# Designing a minibinder for a fungal deaminase domain protein

The target is the CMP/dCMP-type deaminase domain-containing protein from Fungi incertae sedis.

Target sequence: MATSNPESLEDAIFLKKAIEQANLSIPVDTAYCVGAVLVKNGVVLSEGYSRELPGNTHAEECCLLKLSDLGEAHGAVMYTTMEPCSLRLSGNKPCCERLIEAKIKRVVLGVLEPPKFVEDCTGAMQLEKNGIEVYHLKGFEEECLRPNSHVLKK

Starting binder: QERYAAYFEHKGRYIILIADKKGNLLAAYTGLSEEEYKEKIKGNKEKSEEEAEKIIEAVEDYLDIAINYTMQSKKEAYSQIRAYKVQ

A model of the two together, with the target as the first chain:
């Protein structure tokens, strides 16, 4: 368990920034509020949140769409509050596929996808099978889930 | 445009947070040696204590994470923090 080392601190800082992005998303009954930040060599390349851009966009998707050159994402780290999707109910391209195509090096996530909309999300597995490191940074679960009370609260 | 850095040291390792005036985090470097730190601040202009306080407040949530992670006294850590305008 990689806690209290310098990499974990950097990951915690950028995951906090992703949480701030998630708090910007306007809740809807049918989807999560997720935030994401794309980082390379300690520098923020972009940030995004659920439905920030038109087309029912996901946070990770927004991060990539905002880049003037998608090649900038090669070797970058994506920080996201929730596990990237491996299947979209709408049929749109899943975020896992977008991350793989962009050649993301590493994904740091705050929570695995809750089983509200998809019972057995396989996003982390799909990323790892394609050579992307996935790290579930513990300790931020409450903050990552808080913007999602609209779909998780009974 | 204007970018600001907040720095502090813990047990010989330097932490630098770079943000804009509104507190949007633009970069973070952790675990820098003193030599790496000096190179990163080279040519930057240190802000007055009053100006530094505003920058520190804007990135407080990120600083608190770093301070807690290093298990450092919050009061002691904040008394050591310096801020610079990034050139």
């Amino acid at each position: 368990m990689a806690t209290s080392n310098p990499e974990s601190l950097e990951d915690a800082i950028f995951l906090k920034k992703a949480i701030e992005q998630a708090n910007l998303s306007i809740p809807v009954d049918t989807a999560y509020c997720v935030g994401a930040v794309l980082v390379k060599n300690g520098v923020v390349l972009s940030e995004g949140y659920s439905r920030e851009l038109p087309g029912n966009t996901h946070a990770e998707e927004c991060c990539l769409l905002k880049l003037s050159d998608l090649g900038e994402a090669h070797g970058a780290v994506m920080y996201t509050t929730m596990e990237p999707c491996s299947l979209r109910l709408s049929g749109n391209k899943p975020c896992c596929e977008r991350l793989i195509e962009a050649k993301i090096k590493r994904v740091v996530l705050g929570v695995l996808e809750p089983p509200k909309f998809v019972e057995d999300c396989t996003g982390a597995m799909q990323l790892e099978k394609n050579g992307i490191e996935v790290y579930h940074l513990k300790g931020f679960e409450e903050e990552c889930l808080r913007p999602n009370s609209h779909v998780l609260k009974k | 445009q204007e970018r600001y850095a907040a720095y502090f040291e813990h047990k010989g390792r330097y932490i630098i947070l770079i943000a804009d005036k509104k507190g949007n985090l633009l970069a973070a470097y952790t675990g820098l040696s003193e030599e790496e730190y000096k190179e990163k601040i080279k040519g930057n202009k240190e802000k007055s204590e009053e100006e530094a306080e505003k920058i520190i407040e804007a990135v407080e949530d990120y600083l608190d994470i770093a301070i807690n992670y290093t298990m450092q006294s919050k009061k002691e850590a904040y008394s050591q923090i310096r801020a610079y305008k990034v050139q």

All structures and outcomes here are computed predictions of the binding interface, not measurements.

## Step 1

Should Leu25→Tyr + Thr30→Ile be considered a downgrade from the starting binder, our first parent?

Prediction: Yes, a large downgrade, so the parent stays.

In a binder loop, Leu25 lies against target Phe14 and Lys17, with a backbone hydrogen bond to Lys17. Tyrosine trades these for target Val43, although binder Gly23 and Leu26 pick up the abandoned contacts. On strand 3, Ile30 keeps target Leu9 and Glu10 and adds Pro6. The bulky tyrosine may displace the loop, but neither mutation is tested alone.

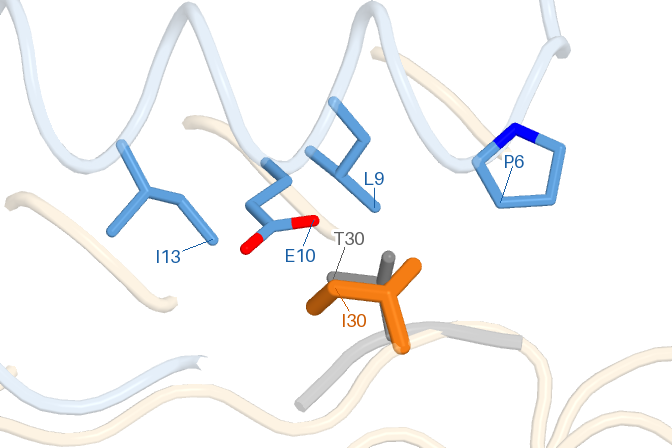
Thr30→Ile, with the old side chain gray, the new one orange, and target Pro6, Leu9, Glu10 and Ile13 blue. These views use one predicted model apiece and draw its polar contacts as dashes; the discussion ignores those that don't recur across predictions.

## Step 2

Would the Tyr62→Phe + Ile65→Phe variant be expected to bind less well than the parent?

Prediction: No, it should bind better, and it becomes the parent.

Both positions sit on binder helix 2, facing a target helix. Phe62 loses tyrosine's hydrogen bond to target Glu20 but touches that residue and keeps Ile13, Lys16 and Lys17. Phe65 retains target Ala12 and Lys16 and adds Ile13 and Phe140, suggesting that a ring fills this largely nonpolar patch better. Binder Asp61 also gains a salt bridge to target Lys16.

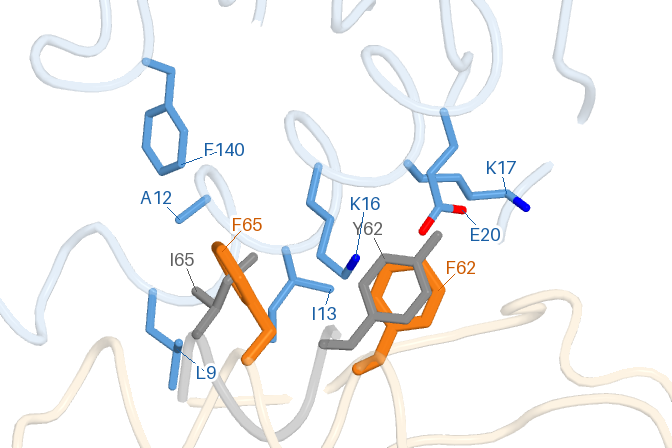
Tyr62→Phe + Ile65→Phe beside target Ala12, Ile13, Lys16, Lys17, Glu20 and Phe140.

## Step 3

How would Arg13→Gly + Leu26→Ile + Tyr29→Ser change the interaction with the target?

Prediction: It is expected to weaken, so the parent is kept.

On binder strand 3, position 26 keeps its backbone hydrogen bond to target Val44, while Ser29 gives up tyrosine's contact with target Gly42 and only grazes Glu10. Binder Asp61 loses its salt bridge. Binder position 13 has no lasting target contact either way, though a flexible glycine could loosen strand 2.

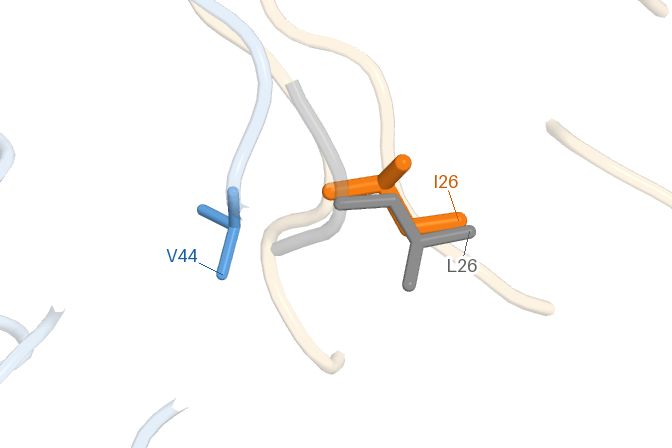
Leu26→Ile next to target Val44.

## Step 4

Does Leu17→Val + Leu26→Tyr + Asp61→Phe count as a downgrade from the parent?

Prediction: Yes, a severe one, and it is set aside.

Binder Phe61 rests against target Lys16 and Glu20 but cannot form aspartate's salt bridge. On strand 2, Val17 loses leucine's faint touch on target Ile13, and binder Phe62 and Phe65 lose that residue too. Binder Tyr26 preserves the backbone pairing. Poorer burial of the target's nonpolar Ile13 may contribute, though no single mutation can be blamed.

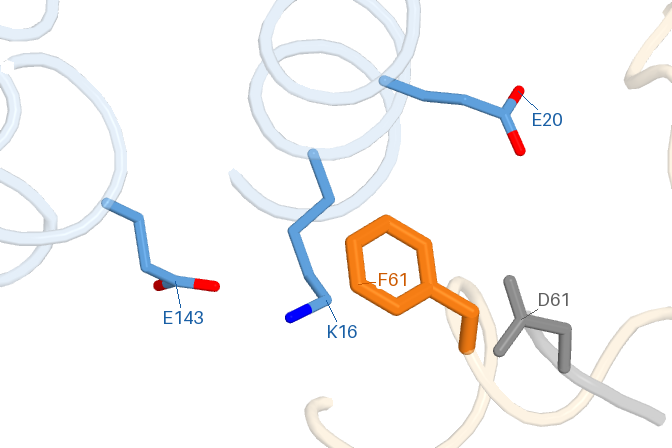
Asp61→Phe with target Lys16, Glu20 and Glu143.

## Step 5

Would Leu25→Val + Phe62→Tyr + Met71→Gly be predicted to bind less well than the parent?

Prediction: No, modelled binding improves, and all three mutations carry forward.

The restored hydroxyl of binder Tyr62 again hydrogen-bonds to target Glu20. The shorter Val25 gives up packing against target Phe14 and Lys17 but holds the backbone bond to Lys17. In a binder loop, Gly71 removes a methionine that only brushed target Ser4. The regained hydrogen bond is a plausible benefit, but its share is not isolated.

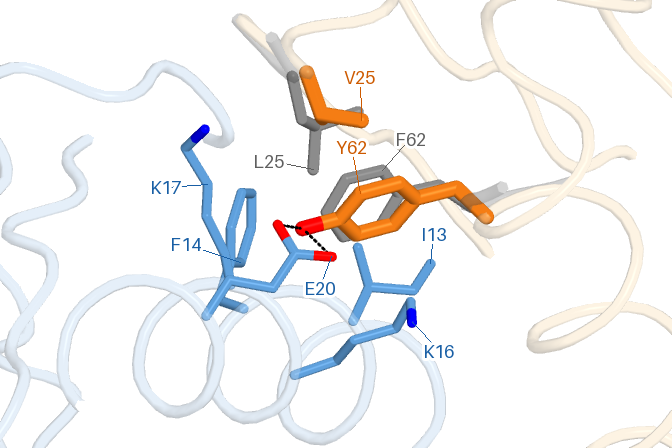
Phe62→Tyr + Leu25→Val near target Ile13, Phe14, Lys16, Lys17 and Glu20.

## Step 6

What would Ala27→Phe + Tyr62→Trp + Thr70→Tyr do to the interaction?

Prediction: It would weaken greatly in the model, so the parent stands.

The variant cannot be placed reliably on the target, leaving its contacts unknown. In the parent, Ala27 on strand 3 meets target Val43, Tyr62 bonds to target Glu20, and Thr70 on helix 2 skims target Leu9. Every replacement is larger, so crowding is a reasonable guess.

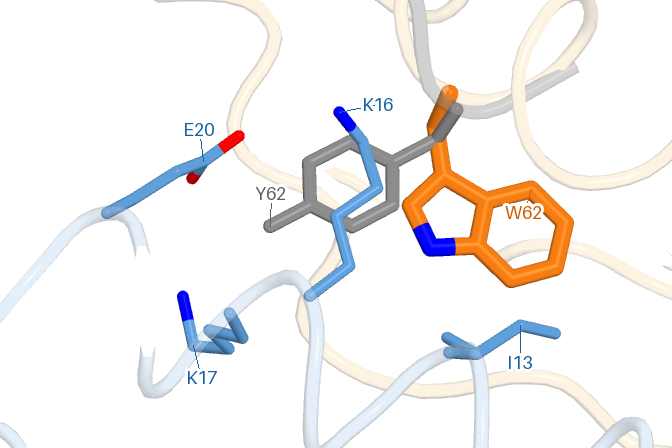
Tyr62→Trp, laid onto the parent's pose, with target Ile13, Lys16, Lys17 and Glu20.

## Step 7

Is Ile15→Leu + Val25→Ala + Phe65→Ser a downgrade from the parent?

Prediction: Yes, by a wide margin, and none of it is kept.

Binder Phe65 spans target Ala12, Ile13, Lys16 and Phe140, whereas the small, polar serine reaches only Ala12. On binder strand 2, Leu15 keeps target Leu9 and adds Ile13, and binder Ala25 retains its backbone bond. Uncovering the patch beneath the ring seems the likeliest cost, although the other mutations may contribute.

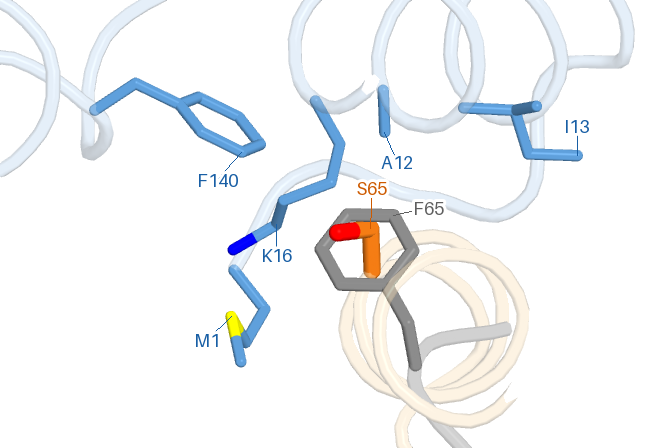
Phe65→Ser among target Met1, Ala12, Ile13, Lys16 and Phe140.

## Step 8

Should we expect Arg13→Lys + Ala27→Thr to bind less well than the parent?

Prediction: Yes, computed binding is much poorer, and the parent remains.

Neither arginine nor lysine at binder position 13 makes steady target contact. Binder Ala27 sits against target Val43, while threonine only grazes Val43 and Gly42. A branched, polar side chain may fit badly where binder and target backbones pair, but this small contact change does not fully explain so large a drop.

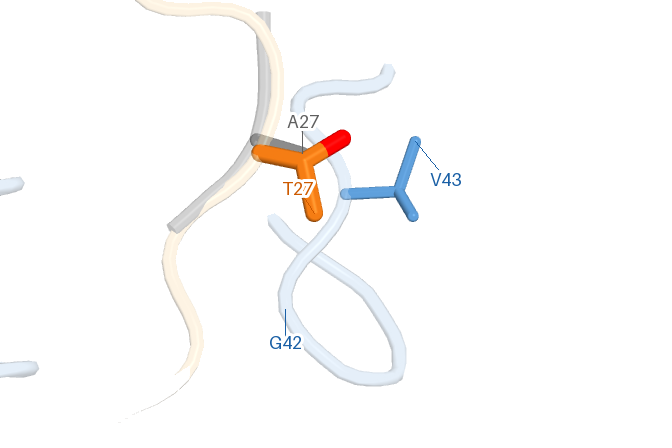
Ala27→Thr beside target Gly42 and Val43.

## Step 9

How would Val25→Leu alone change the interaction?

Prediction: It likely wouldn't change much, so Val25 stays.

Leucine recovers packing against target Phe14 and Lys17, and binder Thr30 regains a hydrogen bond to target Glu10. Added contacts therefore need not improve a design. This also suggests that the gain in step 5 owes more to binder Tyr62, Gly71 or both than to valine.

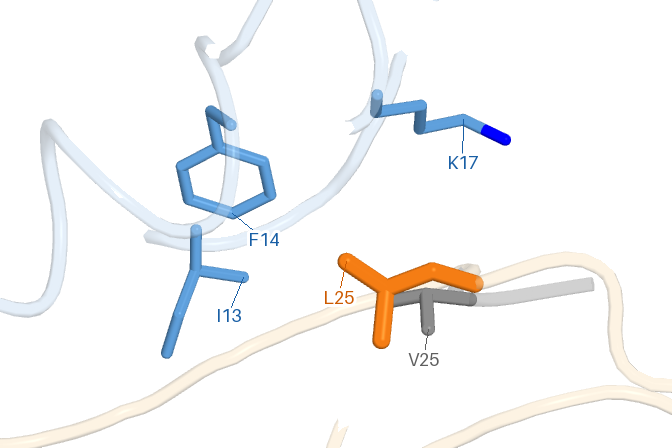
Val25→Leu with target Ile13, Phe14 and Lys17.

## Step 10

Should Asp61→Asn + Phe65→Leu + Ala66→Val be regarded as a downgrade?

Prediction: Yes, it ranks below the parent and is dropped.

On binder helix 2, Leu65 keeps target Ala12 and Ile13 but loses Lys16 and Phe140. Asn61 and Val66 make only glancing contact, like the residues they replace, while binder Tyr62 loses packing against target Lys17 and Glu20. Being nonpolar may not be enough at position 65, where reach seems to matter too.

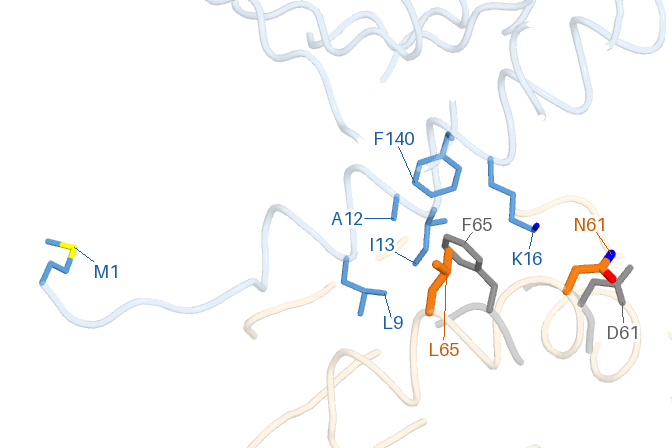
Phe65→Leu + Asp61→Asn near target Leu9, Ala12, Ile13, Lys16 and Phe140.

## Step 11

Would Ala28→Leu + Asp61→Trp bind less well than the parent in the model?

Prediction: Yes, less well, so the parent is retained.

On binder strand 3, Leu28 keeps alanine's contacts with target Ile13 and Phe14 and its backbone bond to Gly42, and adds Glu10. Binder Trp61 leans more fully on target Lys16. However, binder Thr30, Tyr62 and Phe65 lose packing against target Leu9, Glu20 and Lys16, respectively. The extra bulk may unseat these neighbours.

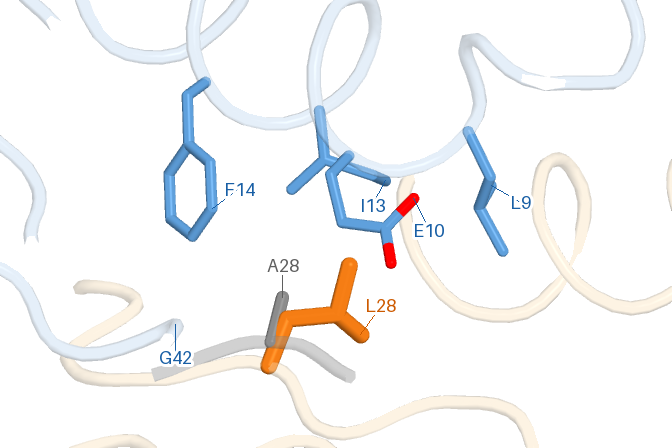
Ala28→Leu among target Leu9, Glu10, Ile13, Phe14 and Gly42.

## Step 12

How would Phe65→Arg + Ala66→Thr affect the interaction?

Prediction: It is expected to weaken sharply, and the parent stays.

No dependable arrangement of the complex emerges. In the parent, Phe65 covers a mostly nonpolar patch and Ala66 lightly touches target Leu9 and Ile13. Arginine would bring positive charge near target Lys16, and threonine a hydroxyl near nonpolar side chains, either of which could be unfavorable.

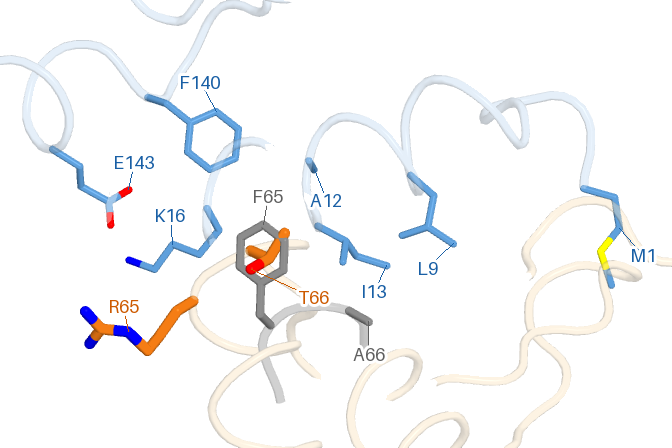
Phe65→Arg + Ala66→Thr with target Leu9, Ala12, Ile13, Lys16 and Phe140.

## Step 13

Would Ala28→Ile + Tyr29→Gln + Tyr62→Lys amount to a downgrade?

Prediction: Yes, a large one, so it is not carried forward.

The variant's placement is too uncertain to read contacts from. In the parent, Ala28 nestles against target Ile13 and Phe14, and Tyr29 skims target Asn41 through Val43. Isoleucine might crowd the strand pairing. Binder Lys62 could in principle pair with target Glu20, but it replaces a ring with positive charge beside target Lys16 and Lys17.

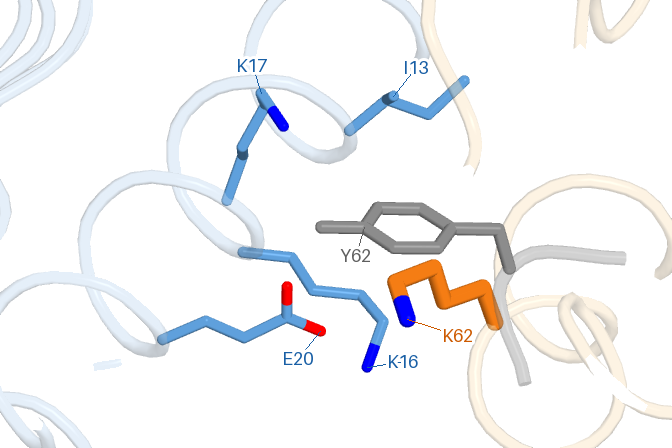
Tyr62→Lys, laid onto the parent's pose, beside target Ile13, Lys16, Lys17 and Glu20.

## Step 14

Is the Lys47→Leu variant expected to bind less well than the parent?

Prediction: No, computed binding is better, and it becomes the parent.

Position 47 lies in a binder loop, where neither side chain makes steady contact with the target. Elsewhere, binder Tyr69 loses its contact with target Met1. The contacts do not explain this gain, though an indirect effect through the binder's fold is possible.

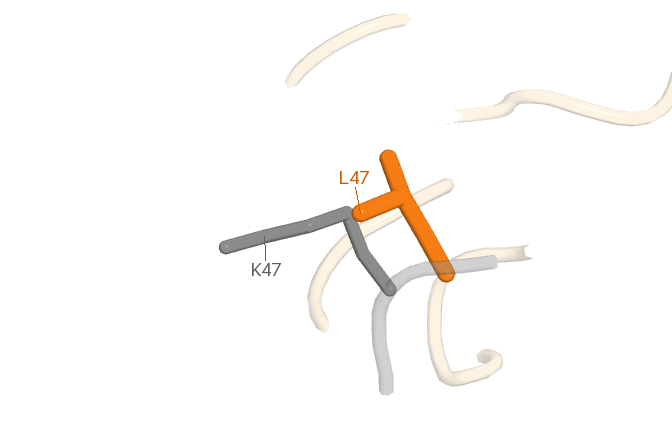
Lys47→Leu, with no target residue near enough to draw.

## Step 15

How would Leu26→Met change the interaction?

Prediction: It would probably stay about the same, so Leu26 is kept.

Both residues make the same hydrogen bond from binder strand 3 to target Val44. That bond joins backbone to backbone, which may explain why swapping these similar side chains matters little.

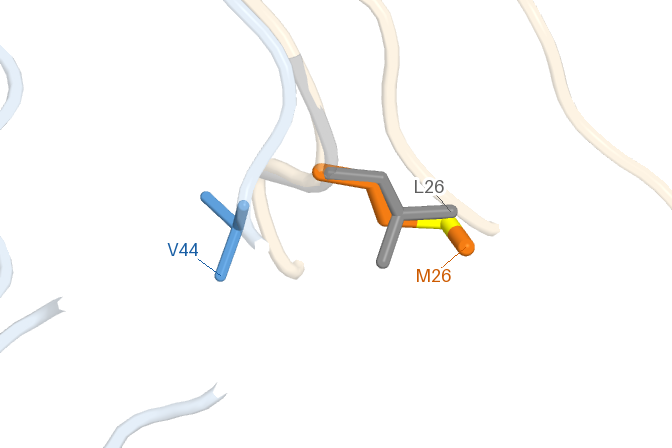
Leu26→Met next to target Val44.

## What this target wants

The best design is the variant from step 14, predicted to be far better than the start. It carries Leu25→Val + Lys47→Leu + Ile65→Phe + Met71→Gly, and its interface is modelled with confidence.

Final binder: QERYAAYFEHKGRYIILIADKKGNVLAAYTGLSEEEYKEKIKGNKELSEEEAEKIIEAVEDYLDFAINYTGQSKKEAYSQIRAYKVQ

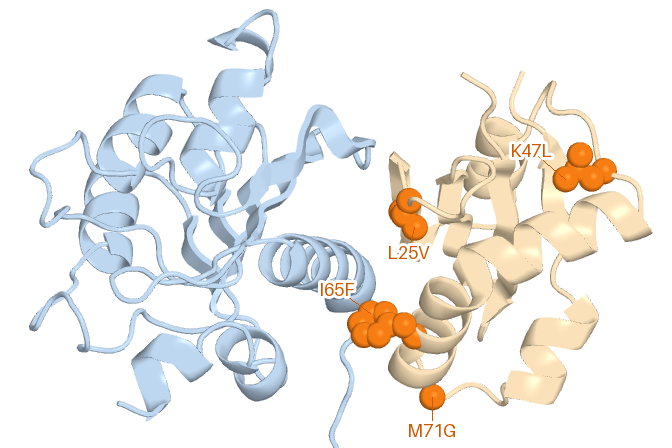
The final complex, with the target pale blue, the binder pale orange, and side chains that differ from the start as orange spheres.

The predictions favor a binder that pairs a strand with target Gly42 and Val44 while covering the helical face from Leu9 to Glu20. On binder helix 2, they favor phenylalanine at 65, reaching target Ile13 and Phe140, and tyrosine at 62, bonding to target Glu20, though phenylalanine also serves there. Binder Asp61 offers target Lys16 a salt bridge, while binder Ile15, Thr30, Ala66 and Tyr69 surround target Leu9.

Elsewhere on the binder, they favor alanine at 27 and 28, accept valine or leucine at 25 and leucine or methionine at 26, and prefer leucine to lysine at 47. They argue against extra bulk at 27 or 28, aromatic rings at 61, and smaller or charged residues at 65, although each of these warnings rests on mutations tested in combination.